# Nanobody side chains at the surface of a Thermus heavy-metal-associated domain

The site on this heavy-metal-associated domain-containing protein from Thermus poses a mixed chemical problem. Arginines and glutamates lie beside methionines, leucines and glycine-containing loops, so a binder must accommodate charge, nonpolar surface and exposed backbone within a small area. All structures here are computer models, and the effects on binding are predictions drawn from those models, not measurements.

Target sequence: MNRVLIGIRGEPTPEGMERILKALRDLEGTSQVQATGPAQVLVEYDPQVLTVMDLLRTIREQGFLAGML

Starting nanobody (VHH): QVQLQESGGGLVQAGGSLRLSCAASGSTSSIVVSGWYRQAPGKEREFVAAISFGGRTNYADSVKGRFTISRDNAKNTVYLQMNSLKPEDTAVYYCAVDYDDSVIPVYWGQGTQVTVSS

Computed backbone of the complex, before any changes:
């Protein structure tokens, strides 16, 4: 398992963060997805299944700008 | 390399409206999300609104119901319609984008000043 800290550019609303977390948790290959701050998400994932780009794409498809911290 | 050009800022009375535009050009990569941010003097840059390529939108609570983000795919342009403006909306407004191949966020525009007088 790999871990990555992802920053959301700009603080999402609670509803927005909930959509991000749900979208990441629904991916095959994530094992832990946590909001670690108002604009930060920690993701544990299987690097044989997912890349960081897959995680970022998932967040961006929800309408958020994001990047690896 | 992407070039972002913001326009539409200016001075407006409280209760008035402005429409900001952000035209993107020059990249071979696909833009997958576009957004607006603002920075008032002495404050951190804060999120205003964003729109994904598929049309999903997000807004800061402080602007919900007053601001609308949209895009024109044919013109590769994103807009921010700002209604019911308040003095608290006074800031430099920046356009930003993420590409489908970007790990590090984000190219910024130069910014456009919005000033709302009481």
């Amino acid at each position: 398992m790999n871990r990555v800290l992802i920053g959301i550019r700009g603080e999402p609303t609670p509803e927005g963060m909930e959509r991000i977390l749900k979208a990441l948790r629904d991916l095959e290959g994530t094992s832990q997805v946590q909001a670690t701050g108002p604009a930060q998400v920690l993701v544990e994932y299987d690097p044989q299944v997912l890349t960081v780009m897959d995680l970022l794409r998932t967040i961006r498809e929800q309408g958020f700008l994001a990047g690896m911290l | 390399q992407v070039q972002l050009q913001e326009s539409g800022g200016g001075l407006v009375q409280a209760g008035g409206s402005l429409r900001l535009s952000c035209a993107a050009s020059g990249s071979t990569s696909s833009i997958v999300v576009s957004g607006w941010y603002r920075q008032a003097p002495g404050k951190e840059r804060e999120f205003v609104a964003a729109i994904s390529f598929g049309g999903r939108t997000n807004y800061a609570d402080s602007v919900k119901g007053r601001f609308t983000i949209s895009r024109d795919n044919a013109k590769n342009t994103v807009y921010l319609q700002m209604n019911s403006l308040k003095p608290e909306d006074t800031a430099v407004y920046y356009c930003a984008v993420d590409y489908d191949d970007s790990v590090i966020p984000v190219y910024w525009g130069q910014g456009t000043q919005v000033t709302v007088s009481s």

Numbering is sequential along each chain and follows no antibody scheme. Every change is in the binder, and each variant is compared with the reference, the best design up to that point.

## The CDR2 and CDR3 contacts

The N58→R, Y99→A variant is predicted to be a far worse binder than the reference, here the starting design. In CDR2, binder N58 hydrogen-bonds to target R19 and to the backbone of target Q62 and G63, while resting against target F64. In CDR3, binder Y99 bonds through its backbone to target R60. The variant cannot be placed reliably on the target. Arginine may be too long for the asparagine's niche, but the effects of the two changes cannot be separated.

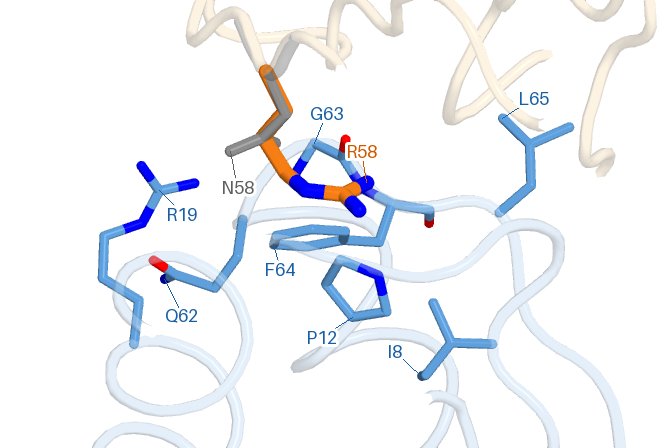
N58→R is laid onto the reference pose near target R19, Q62, G63 and F64, with the old side chain gray, the new one orange and target residues blue. These views use one predicted model apiece and draw its polar contacts as dashes; only those that persist from model to model count as bonds in the text.

If V97→T and S102→L are made, the binder is expected to bind less well. Both lie in CDR3, where V97 only grazes target L65 and the backbone of S102 hydrogen-bonds to target R60. No dependable complex emerges. Either change might alter the loop's shape, though the contacts do not establish a cause.

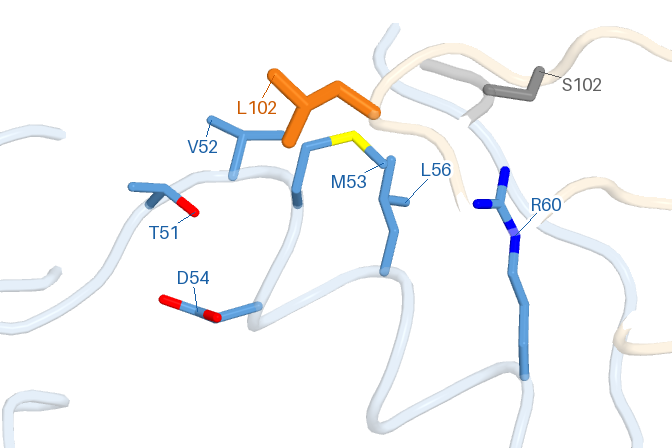
S102→L is laid onto the reference pose near target M53, L56 and R60.

Versus the reference, the N58→D variant is predicted to be much the weaker binder. Aspartate keeps the size of asparagine but exchanges its amide NH2 for a charged oxygen, and the modelled binding mode becomes uncertain. Although an acid could attract target R19, it cannot donate hydrogen bonds to backbone carbonyls, which suggests that donation to the target's Q62 and G63 backbone matters more.

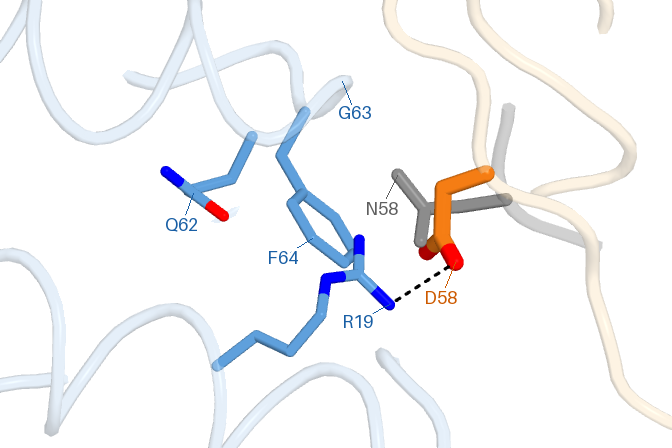
N58→D is shown with target R19, Q62, G63 and F64.

For the A50→S, N58→V variant, predicted binding deteriorates. Binder A50 in CDR2 scarcely reaches target G63 and L65, whereas serine hydrogen-bonds to the G63 backbone. Valine at 58 sits against target G63 and F64 but makes none of the asparagine's hydrogen bonds. The new serine bond apparently fails to make up for them.

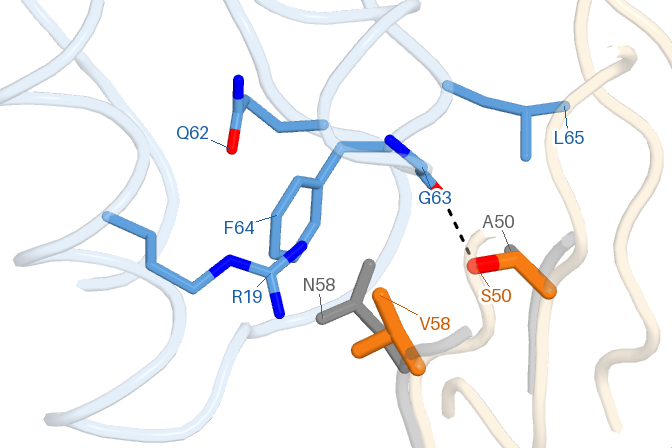
N58→V and A50→S are shown with target R19 and Q62 through L65.

Following R56→P and D98→K, the target is expected to be bound far more weakly. Binder R56 in CDR2 lies against target Q62, near the like charge of target R19. Binder D98 in CDR3 forms a salt bridge with target R60, touches target L65 and hydrogen-bonds to the target's A66 backbone. The variant has no credible docked arrangement. Lysine plausibly turns attraction to R60 into repulsion, although proline could also distort CDR2.

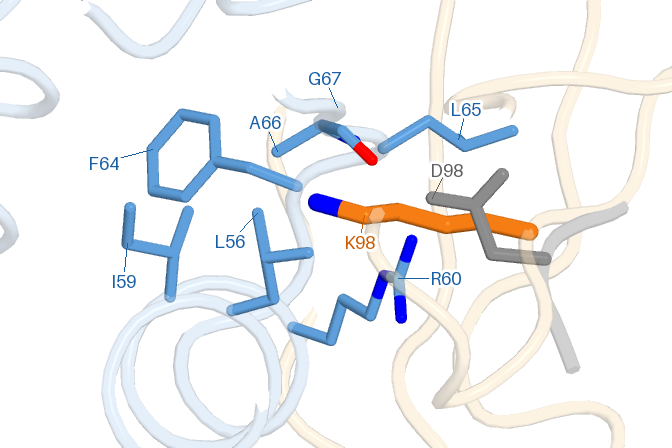
D98→K is laid onto the reference pose near target R60, L65 and A66.

The V103→A variant is modelled as about as good a binder as the reference, and is not carried forward. In CDR3, V103 contacts target M53 and M68 and shares a backbone-to-backbone hydrogen bond with M68. Alanine retains only the packing against M68, and framework W108 loses contact with target R9. These interactions, as made in the starting design, appear dispensable.

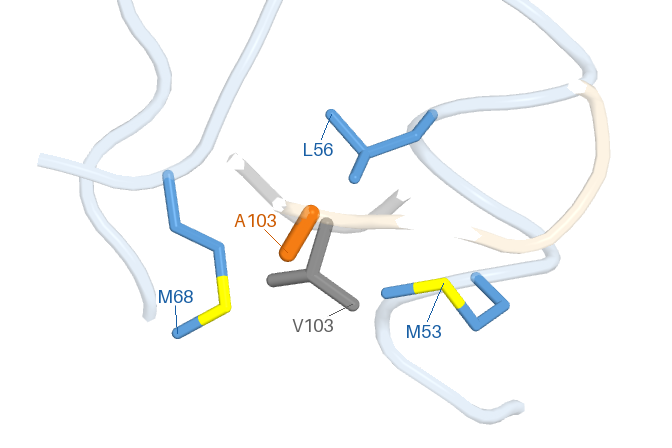
V103→A is shown with target M53, L56 and M68.

## Around the target's R60 to L65 segment

If S52→P is made, the binder is predicted to hold the target less well. Binder S52 in CDR2 skims target R60, E61 and G63. Proline settles against G63, as does binder N58, but in CDR1, V32 loses target R60 and V33 loses target G63 and F64. The rigid ring seems to gain local contact at the expense of the neighbouring loop.

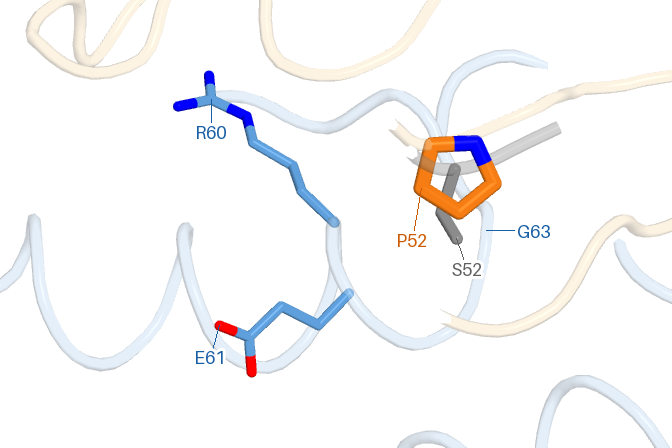
S52→P is shown with target R60, E61 and G63.

Against the reference, the V32→L, V33→I variant is computed to be by far the weaker binder. Binder V32 leans on target R60, while V33 nestles among target R60, G63, F64 and L65. Both replacements stay hydrophobic and add just one carbon, yet the complex is no longer modelled with confidence. Crowding is a reasonable inference, though this pair does not show where.

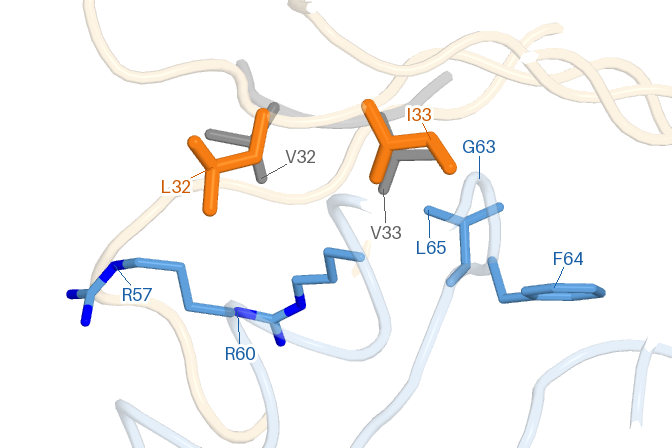
V32→L and V33→I are shown with target R57, R60, G63, F64 and L65.

For the N58→W variant, modelled binding deteriorates sharply. A bulky indole replaces the small amide that bonds to target R19 and the Q62 and G63 backbone, and no trustworthy placement results. With arginine, aspartate and valine also appearing in poorer variants, the position seems to need both compactness and amide chemistry.

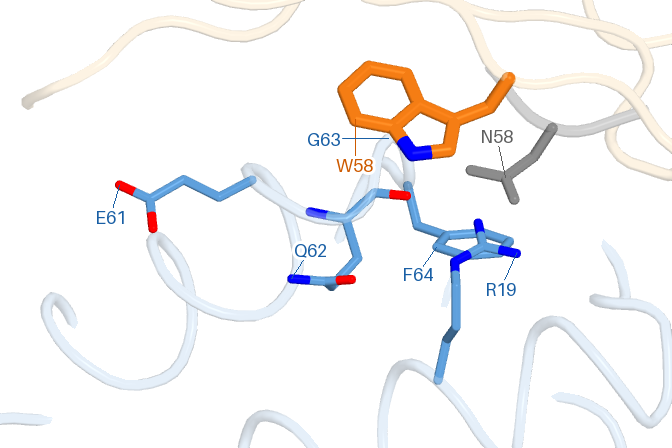
N58→W is shown with target R19 and E61 through F64.

Following V33→L alone, the target is predicted to be bound far less well. The valine's fit against target R60, G63, F64 and L65 gives way to an ill-defined complex. Leucine reaches farther and branches at a different carbon, so shape probably counts here beyond simple hydrophobicity.

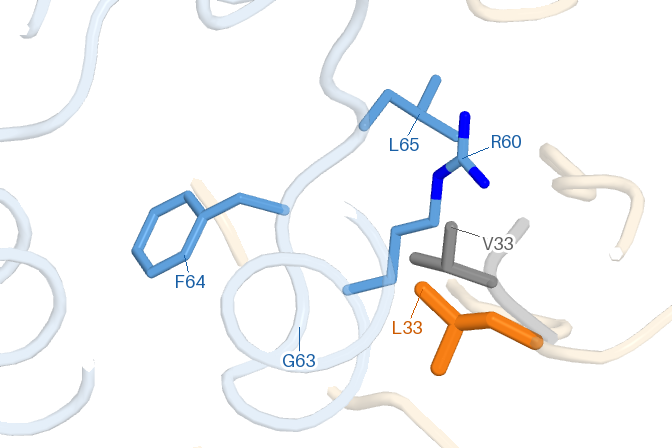
V33→L is shown with target R60, G63, F64 and L65.

The V32→F, P105→A variant is predicted to bind about as well as the reference, and is not retained. Phenylalanine extends binder position 32 from target R60 to target R57 and E61, whose long side chains offer a surface for a ring. In CDR3, alanine gives up the proline's contacts with target R9 and G67. A gain may cancel a loss, or both changes may be nearly neutral.

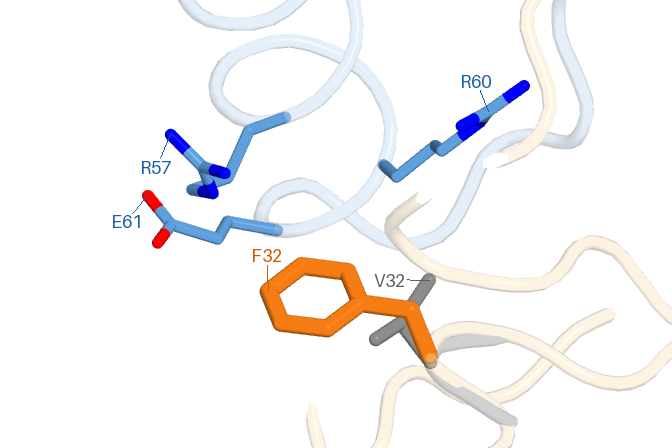
V32→F is shown with target R57, R60 and E61.

If S34→D and R56→S are made, weaker binding is expected. Binder S34 in CDR1 has only marginal contact with target L65, and binder R56 rests on target Q62. The variant's position on the target is unresolved. Any relief of repulsion from target R19 may be outweighed by lost packing or by an awkwardly placed charge at 34.

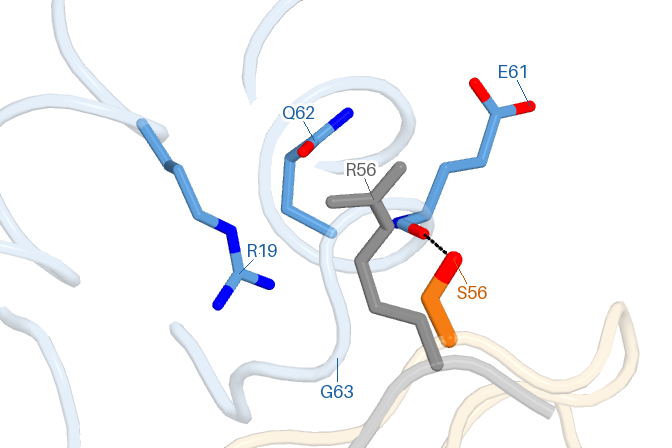
R56→S is shown with target R19, E61, Q62 and G63.

## CDR3 and the adjoining CDR1 contact

Versus the reference, the I104→Y variant is predicted to be the stronger binder, and it becomes the new reference. Binder I104 in CDR3 hardly meets target M68, whereas tyrosine packs against it. Aromatic rings associate well with methionine's polarizable sulfur, which may explain the gain. Elsewhere, binder R56 gains a hydrogen bond to target Q62, while binder Y99 loses its backbone bond to target R60 and binder V103 its contact with target M53.

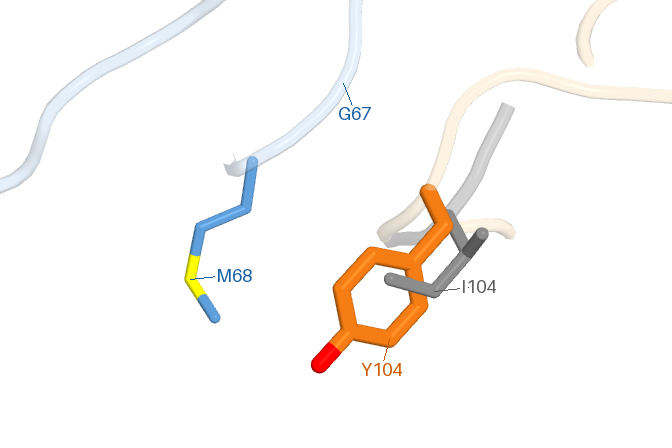
I104→Y is shown with target G67 and M68.

For V33→I, made on the design carrying Y104, computed binding deteriorates greatly. Isoleucine touches the same target residues as valine: R60, G63, F64 and L65. Binder N58 adds contact with target G63 and binder Y99 recovers its bond to target R60, but binder P105 and W108 both lose target R9. The extra carbon may shift how the whole nanobody sits.

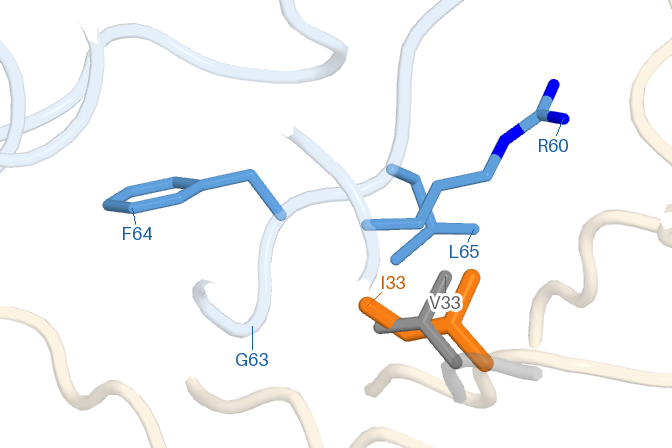
V33→I is shown with target R60, G63, F64 and L65.

Following S102→D and V103→L, the target is expected to be bound better, and both changes join Y104 in the reference. Leucine keeps the backbone bond and packing with target M68 and also reaches target V52 and M53, covering more nonpolar surface. Aspartate keeps the backbone bond to target R60 but loses a further hydrogen bond that serine makes to it. Target R9 gains a salt bridge with binder D98 and a hydrogen bond with the backbone of binder V97. Fuller packing and added negative charge near arginines could each help, and neither is tested alone.

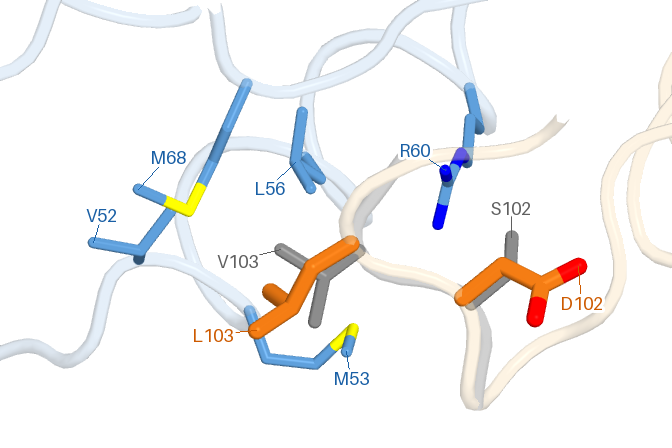
V103→L and S102→D are shown with target V52, M53, L56, R60 and M68.

On this updated reference, the V33→I variant is predicted to be a far worse binder. Isoleucine again keeps the valine's target partners and binder N58 again gains target G63, but now binder V32 loses target R60. These modest differences do not explain so large a drop. Its recurrence in two backgrounds, alongside the leucine result, suggests little room beyond valine.

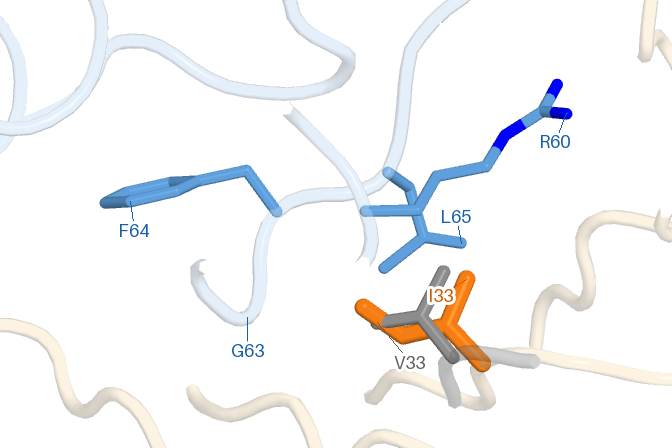
V33→I is shown among target R60, G63, F64 and L65.

If A96→P and Y104→R are made, the binder is expected to bind much more poorly. Binder A96, at the base of CDR3, lightly brushes target R9 and L65, and binder Y104 lies on target M68. The modelling yields no convincing complex. Proline could disrupt the strand leading into the loop, while arginine removes the aromatic ring and brings positive charge to an arginine-rich site.

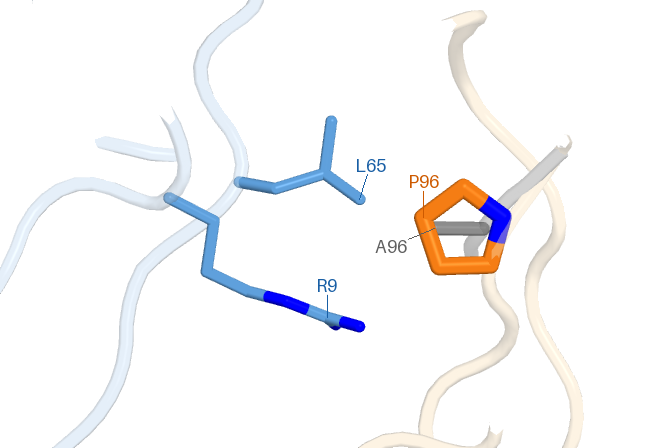
A96→P is laid onto the reference pose near target R9 and L65.

Versus the reference, the Y99→I variant is modelled as the stronger binder, and the change is kept. Both residues make only glancing contact with target R60, so direct packing does not explain the gain. Nearby, binder D101 acquires a salt bridge with target R57. The branched isoleucine may favor a CDR3 conformation that presents this aspartate to the target helix.

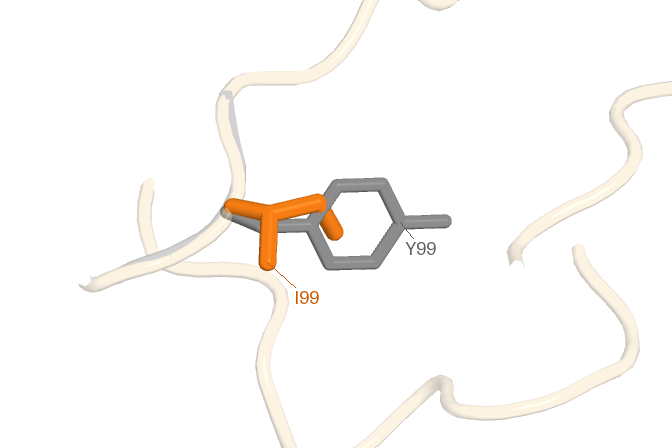
Y99→I is shown with no target residue close enough to be drawn.

## The interface as a whole

The best design overall carries Y99→I, S102→D, V103→L and I104→Y, all in CDR3. It is predicted to bind far better than the starting nanobody, and its interface is modelled with confidence.

Final sequence: QVQLQESGGGLVQAGGSLRLSCAASGSTSSIVVSGWYRQAPGKEREFVAAISFGGRTNYADSVKGRFTISRDNAKNTVYLQMNSLKPEDTAVYYCAVDIDDDLYPVYWGQGTQVTVSS

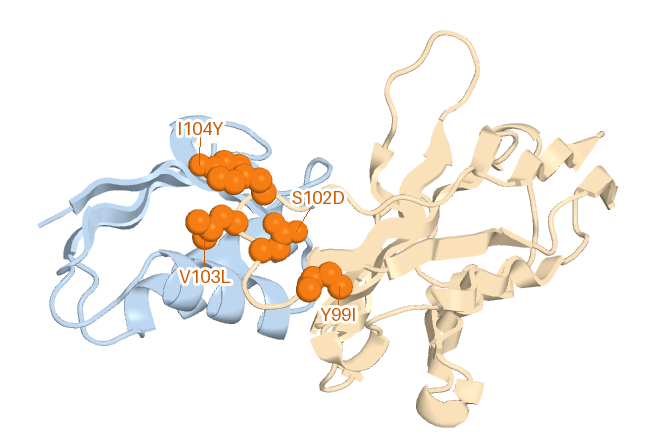
The final complex is shown with the target pale blue, the binder pale orange and the side chains that differ from the start as orange spheres.

The predictions favor a closely fitted centre. Binder position 33 suits valine against the target's R60 to L65 segment, and position 58 suits asparagine, which bonds to both target R19 and the loop backbone. Aspartate at binder 98, paired with target R60 and the A66 backbone, also appears worth keeping, although it is changed only alongside another residue.

In CDR3, the predictions favor leucine at 103 and tyrosine at 104 over the nonpolar patch of target V52, M53 and M68, together with isoleucine at 99 and an acidic stretch. In the final model, binder D100 and D101 pair with target R57, and the backbone of binder D102 bonds to target R60. The support for D102 and L103 applies to them as a pair.

The predictions disfavor enlarging binder V33 even by one carbon, replacing the amide at 58, and placing proline at 52. Less certainly, because the evidence comes from paired changes, they also argue against proline at binder 56 or 96 and against positive charge at 98 or 104.